# Designing a minibinder for an Lsr2 family protein

Target, an Lsr2 family protein: MATRTTAVLVDDLDGSTDDVGTYQFAFNGVTYEIDLSAGNFDRMAAAFGPFITAGRRLPKQPKTARRRQSGSAAGRTHTQEIRTWWWTTNWQERNLPQPRTGGIIPAAVRDAYHAAH

Starting binder, 71 residues: SFYISRRLKNGKDWLPLPLFQIYDSAEEVERMQRLLRKNYSQIETPHDKRMVKEMLEDLEEIRRELEAEEQ

Predicted complex (target, then binder):
């Protein structure tokens, strides 16, 4: 008789089972492993996203960084600038889609960005 | 530093996820695109498959902007 066990991944924060992946993250040199549903993965990204994208990134000393500083405030492309604004704006009041960590920026978000800038 | 990676379907390999990444050159973007494409088939959850496809699309737009600036 053969016995098979299939482990079901369970979200470590709330025990849900929807779209659960296993992730590793590192913070201040310490590496953690966590099982997160899609929703809680998005919550983790949202907790860090606004601060990282609003923060001033410090240069690593490449000579090309000086050219970017003269041409743009943070060395970001236009796409990166719009995504930063998307995370930091009041998207719910603007009826915009929920911010995401990647993907094509929706036209509604691009249009709202341009209207505000 | 902060980074996130995702365990692949084979249970032993990890894919860095380019969350909140600022790229300084088109070459850096191209390297990340190749890594995501190479490992795409090993992502089993629908959400993360969609996320990686969307990341690839976002990266292509960023790559084109960086390449234009490098001209």
């Amino acid at each position: 008789m053969a016995t098979r066990t299939t482990a079901v991944l369970v979200d470590d924060l709330d025990g849900s089972t929807d779209d659960v992946g296993t992730y590793q993250f590192a913070f201040n040199g310490v590496t953690y492993e966590i099982d997160l549903s899609a929703g809680n993965f998005d919550r983790m990204a949202a907790a860090f996203g606004p601060f990282i994208t609003a923060g001033r990134r410090l240069p690593k000393q490449p000579k090309t960084a000086r050219r970017r500083q003269s041409g743009s405030a943070a060395g970001r492309t236009h796409t990166q600038e719009i995504r930063t604004w998307w995370w930091t704006t009041n998207w719910q009041e603007r009826n915009l889609p929920q911010p995401r960590t990647g993907g094509i920026i929706p036209a509604a978000v691009r249009d709202a960005y341009h209207a505000a800038h | 530093s902060f980074y996130i990676s995702r365990r692949l379907k084979n249970g032993k390999d990890w894919l860095p996820l380019p969350l909140f990444q600022i790229y300084d050159s088109a070459e850096e973007v191209e390297r990340m695109q190749r890594l995501l494409r190479k490992n795409y088939s090993q992502i089993e959850t629908p959400h993360d498959k969609r996320m990686v496809k969307e990341m690839l699309e976002d990266l292509e737009e960023i790559r084109r902007e960086l390449e234009a600036e490098e001209q």

The starting binder's first strand pairs with the target's strand at Thr22 and Gln24. Binder loops cover hydrophobic target residues, including Tyr23, Phe41, Ile52 and Trp87, while the binder's second helix runs from target Asp19 toward target Thr77 and Thr79.

All structures and binding outcomes here are computed by a model, not measured. Each round makes two substitutions in the reference, the best binder so far.

## Round 1

Is binding predicted to be stronger or weaker with Ile4Tyr and Arg6Lys?

Prediction: Weaker, so the reference stays. Both original strand residues rest against target Tyr23, and Ile4 also meets target Met44. The variant cannot be placed reliably. Tyrosine may be too bulky here, but either substitution could be responsible.

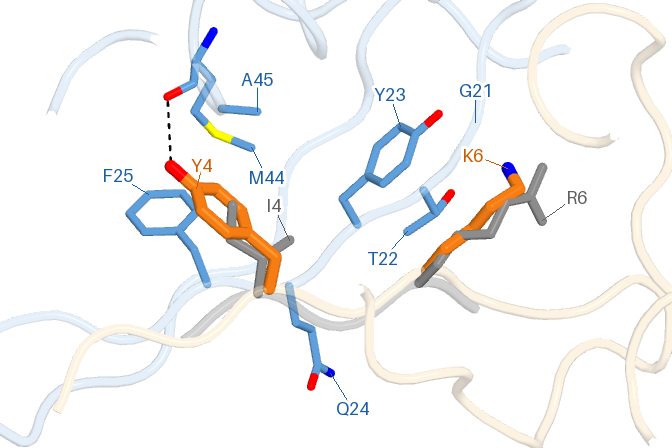
Ile4Tyr and Arg6Lys near target Tyr23 and Met44, with old side chains gray, new ones orange and target residues blue. Throughout, dashed lines are the polar contacts of just the one model drawn; only those that persist from model to model count as bonds in the text.

## Round 2

Do Tyr3His and Glu65Asp weaken predicted binding?

Prediction: No, it looks unaffected, and neither is kept. Histidine preserves the backbone hydrogen bond to target Ala26. The shorter aspartate loses glutamate's hydrogen bonds to target Thr77, His78 and Thr79, with no evident net cost.

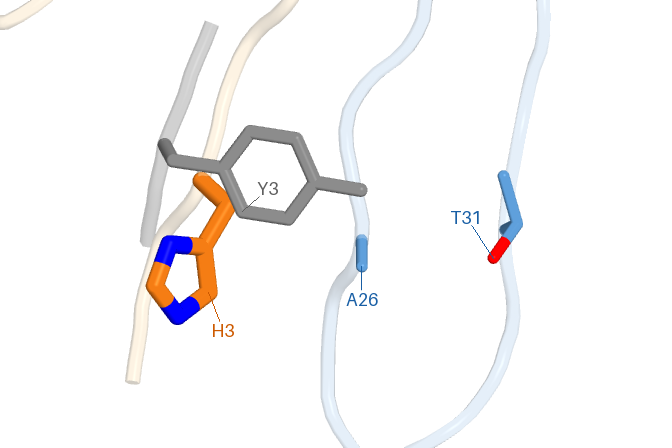
Tyr3His beside target Ala26 and Thr31.

## Round 3

Which way does modelled binding move with Phe2Tyr and Asp24Lys?

Prediction: Sharply upward, and both enter the reference. Binder position 2 gives up packing against target Phe25 and Phe48, and position 24 loses its salt bridge to target Arg57. Neither new loop residue makes a lasting contact, so the contacts leave this gain unexplained.

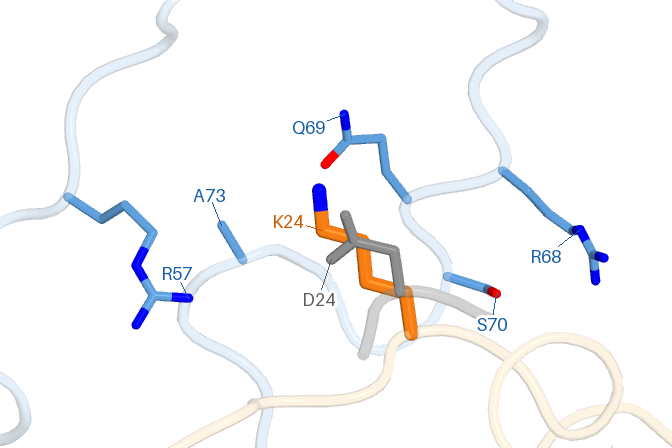
Asp24Lys with target Arg57, Arg68 and Gln69.

## Round 4

Stronger or weaker: which describes predicted binding with Pro46Lys and Asp58Tyr?

Prediction: Stronger, and both are kept. In the second helix, tyrosine trades a salt bridge with target Arg83 for packing against target Thr79 and Arg83. Lysine, which has the backbone NH that proline lacks, gains a backbone hydrogen bond to target Asp19. Either could help.

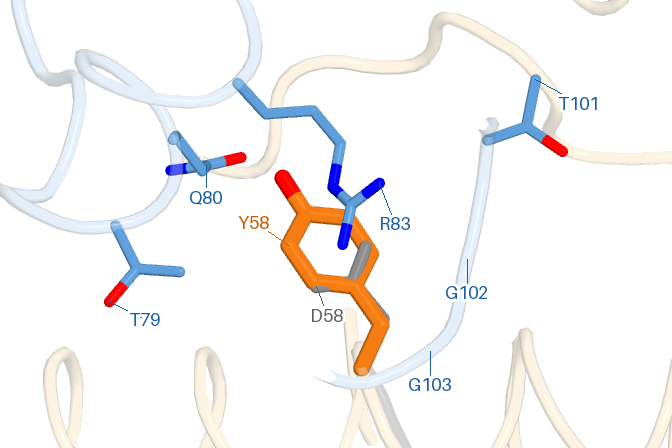
Asp58Tyr among target Thr79, Arg83 and Gly102.

## Round 5

Are Tyr3Gln and Thr45Val expected to weaken binding?

Prediction: Yes, and both are dropped. The binder's loop residue Tyr3 now lies against target Ile52, a contact glutamine loses. Valine touches target Asp19 as threonine does, but may suit that charged neighbour less well.

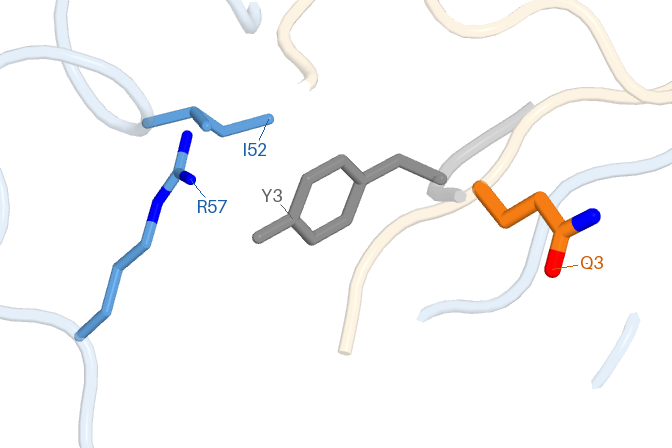
Tyr3Gln near target Ile52 and Arg57.

## Round 6

In which direction do Phe20Met and Met55Leu shift predicted binding?

Prediction: Steeply downward, so the reference stands. The binder's loop residue Phe20 nestles against target Gly49, Ile52 and Trp87, whereas its Met55 only grazes the target. The variant has no dependable placement, perhaps because flexible methionine replaces the flat ring poorly.

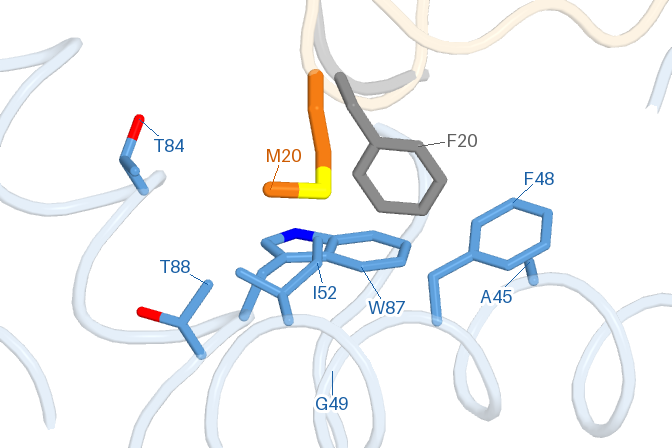
Phe20Met among target Gly49, Ile52 and Trp87.

## Round 7

Do Ser5Val and Trp14Tyr make modelled binding stronger or weaker?

Prediction: Neither; it is about equal, and the reference stays. Valine keeps the backbone pairing with target Gln24 and adds packing there. On the second strand, tyrosine covers less surface than tryptophan but hydrogen-bonds to target Glu33. These changes may offset each other.

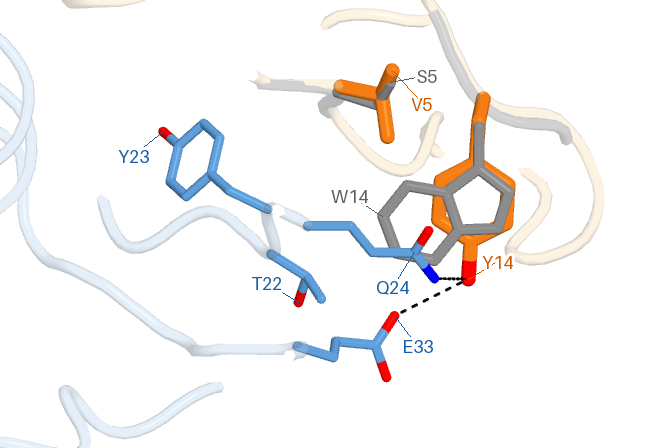
Ser5Val and Trp14Tyr beside target Gln24 and Glu33.

## Round 8

Does predicted binding weaken with Lys46His and Glu65Tyr?

Prediction: Yes, greatly, and neither is kept. Histidine retains the backbone bond to target Asp19, but tyrosine loses glutamate's hold on target Thr77 and Thr79. Round 2 tolerates losing those hydrogen bonds, so added bulk or lost charge may matter more.

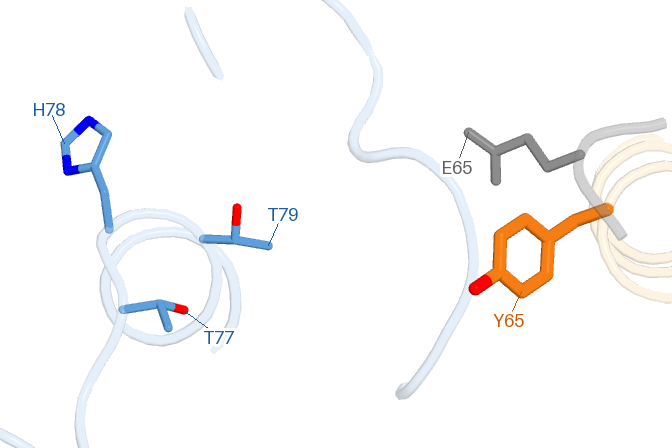
Glu65Tyr beside target Thr77, His78 and Thr79.

## Round 9

Which way do Ser5Ala and Tyr58Glu move computed binding?

Prediction: Downward, leaving the reference unchanged. Glutamate restores a salt bridge to target Arg83 but lacks the ring's contact with target Gly102. Alanine keeps the strand pairing, yet binder Tyr3 leaves target Ile52 and binder Ile4 leaves target Tyr23. Lost packing in either region could be the cause.

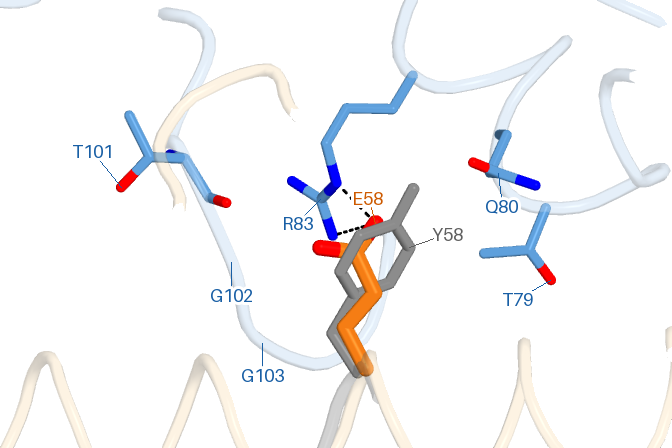
Tyr58Glu among target Thr79, Arg83 and Gly102.

## Round 10

Do Glu54Ala and Ala68Glu weaken modelled binding?

Prediction: No, it is about the same, and neither is adopted. Alanine loses the salt bridge to target Arg100 while keeping a backbone bond to target Gly103. Binder position 68 makes no consistent contact either way. The bridge appears dispensable here.

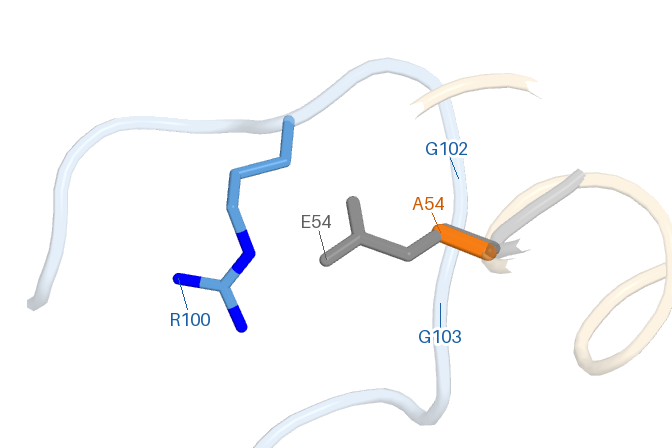
Glu54Ala near target Arg100, Gly102 and Gly103.

## Round 11

What direction does predicted binding take with Leu17Lys and Asp48His?

Prediction: Far downward, so both are discarded. The original loop leucine touches target Tyr23 and Phe41, and the helix aspartate hydrogen-bonds to that same tyrosine. The model finds no convincing arrangement for the variant. Burying a charge or disturbing the hydrogen bond could each be costly.

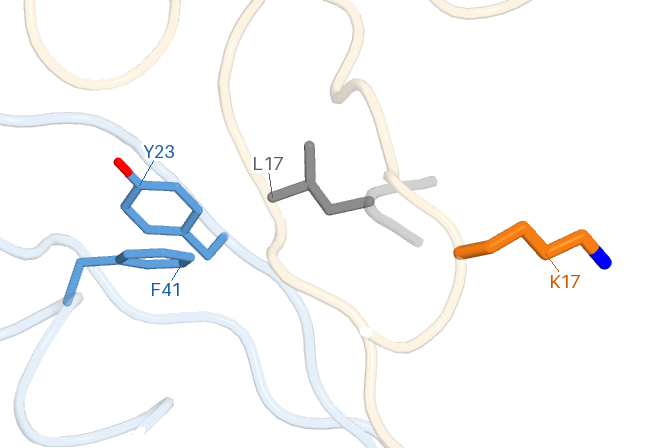
Leu17Lys near target Tyr23 and Phe41, with the variant overlaid on the reference pose.

## Round 12

With Leu17Arg and Glu57Arg, is binding expected to be stronger or weaker?

Prediction: Much weaker, and the reference holds. Arginines replace the leucine against target Tyr23 and Phe41 and the helix glutamate against target Ile104. Placement is again uncertain. Binder position 17 may need a nonpolar side chain, though neither round isolates it.

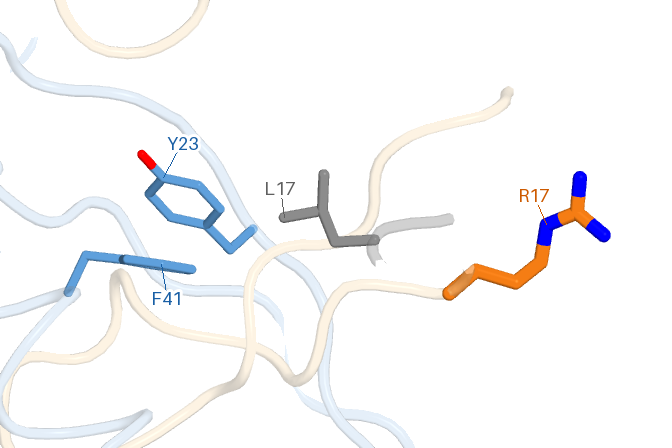
Leu17Arg near target Tyr23 and Phe41, superimposed on the reference pose.

## Round 13

Are Arg7Leu and Glu57Asp predicted to weaken binding?

Prediction: Yes, by a wide margin, and neither is kept. Leucine maintains strand pairing with target Thr22 but cannot form arginine's salt bridge to target Glu33. The shorter aspartate no longer reaches target Ile104. Both losses may contribute.

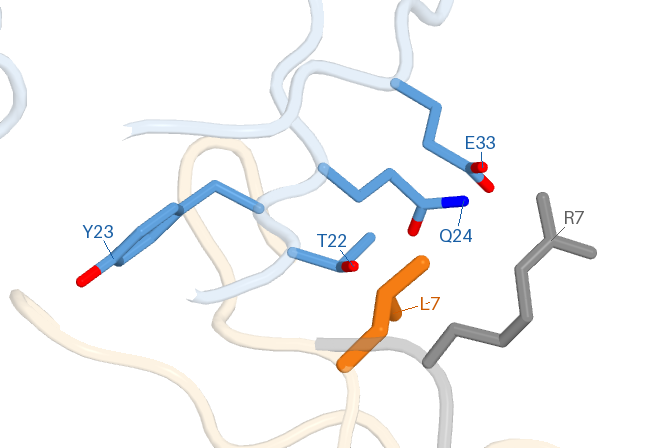
Arg7Leu beside target Thr22, Gln24 and Glu33.

## Round 14

Which way does computed binding shift with Arg7Lys and Tyr23Phe?

Prediction: Upward, and both join the reference. Lysine preserves the salt bridge to target Glu33, and the binder's new loop phenylalanine keeps the backbone bond to target Gln80. Elsewhere, binder Leu19 gains a backbone bond to target Arg83 while other contacts come and go, leaving no clear explanation.

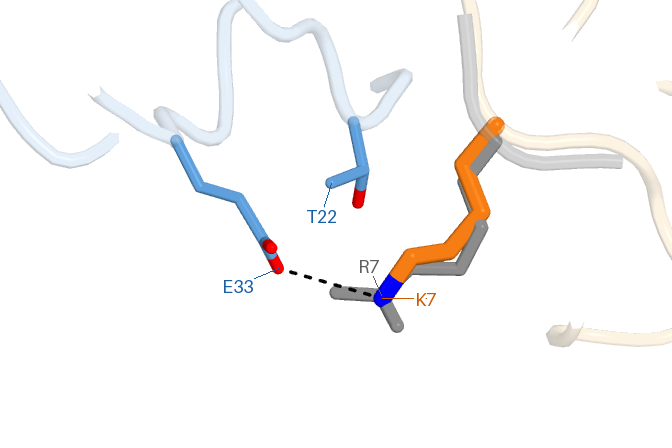
Arg7Lys beside target Thr22 and Glu33.

## Round 15

Is modelled binding stronger or weaker with Ser5Ala and Glu54Ala?

Prediction: Weaker, so the reference stays. Binder position 54 loses its contacts with target Arg100 and Ile104. Strand pairing survives, but binder Tyr3 and Ile4 lose the same packing as in round 9. That repetition, with Glu54Ala tolerated in round 10, points tentatively to Ser5Ala.

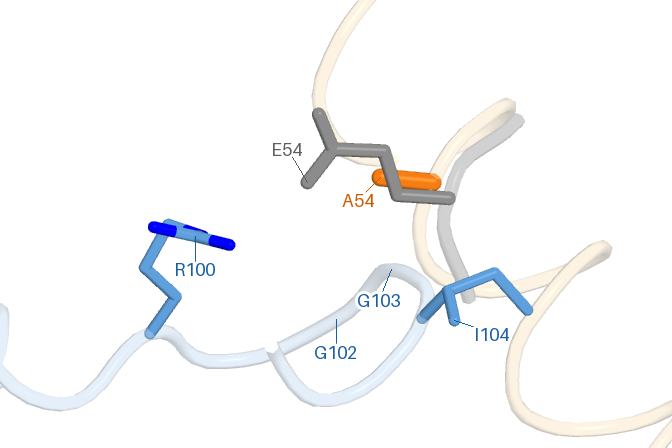
Glu54Ala near target Arg100, Gly103 and Ile104.

## Round 16

Do Phe20Glu and Asp48Val weaken predicted binding?

Prediction: Yes, severely, and both are dropped. Glutamate puts a charge in place of the ring against target Ile52 and Trp87, while valine cannot reproduce aspartate's hydrogen bond to target Tyr23. Either could explain why no reliable complex emerges.

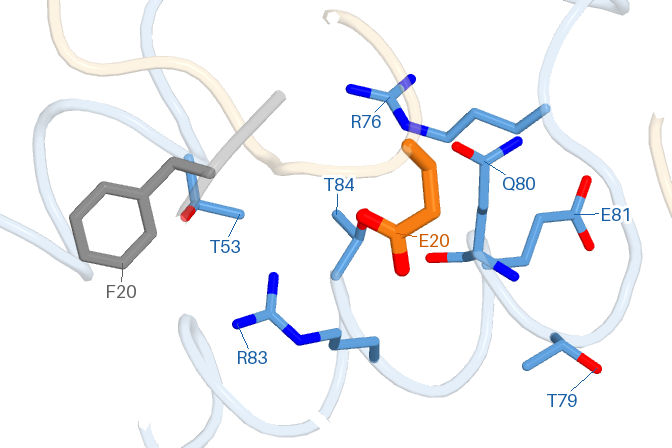
Phe20Glu overlaid on the reference pose, with target Gln80, Arg83 and Thr84.

## Round 17

In which direction do Glu65Thr and Glu69His move modelled binding?

Prediction: Sharply downward, and neither is kept. Threonine touches target Thr77 but loses the hydrogen bonds to it and to target Thr79. Histidine loses only a glancing contact with target Thr77. Since aspartate is tolerated at binder position 65, lost negative charge is a possible cause.

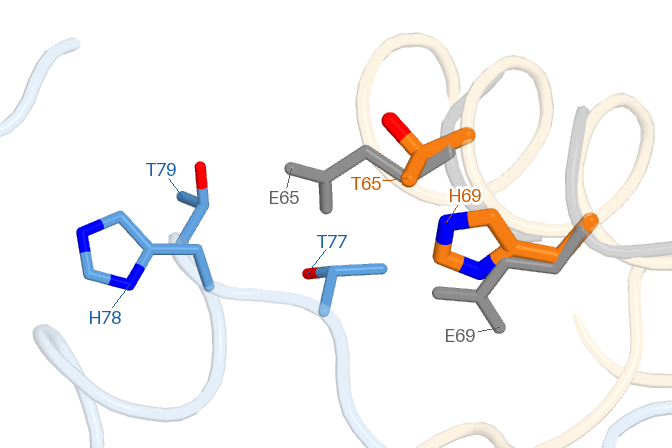
Glu65Thr and Glu69His near target Thr77, His78 and Thr79.

## The final design

The best design comes from round 14: SYYISRKLKNGKDWLPLPLFQIFKSAEEVERMQRLLRKNYSQIETKHDKRMVKEMLEYLEEIRRELEAEEQ

It carries Phe2Tyr, Arg7Lys, Tyr23Phe, Asp24Lys, Pro46Lys and Asp58Tyr. Its interface is confidently modelled, and its predicted binding is far better than the starting binder's.

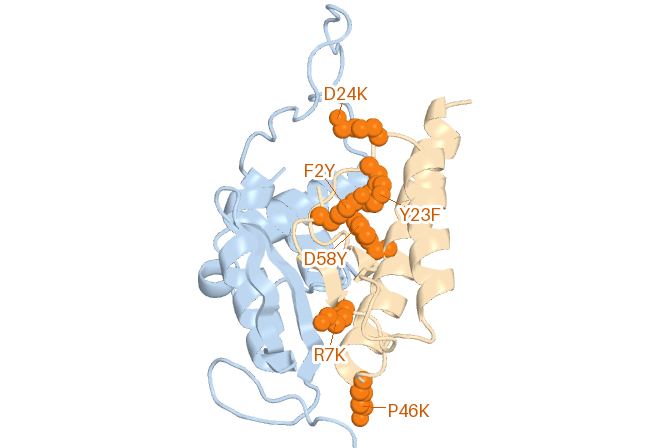
The final complex, with the target pale blue, the binder pale orange and side chains changed from the start as orange spheres.

## What this target wants

Because substitutions come in pairs, preferences at single positions are inferences. Along the binder's first strand, the predictions favor backbone pairing supported by Tyr3 and Ile4, serine or valine over alanine at position 5, and a positive residue at 7 facing target Glu33. In the binder's loops, they favor leucine at 17 against target Phe41 and phenylalanine at 20 against target Ile52 and Trp87.

Along the binder's second helix, they favor a backbone NH at 46, aspartate at 48 for target Tyr23, glutamate at 57 to reach target Ile104, tyrosine at 58 against target Arg83, and an acidic residue at 65. They argue against charging the binder's hydrophobic loop anchors, enlarging position 4, or removing the charge at 7 or 65.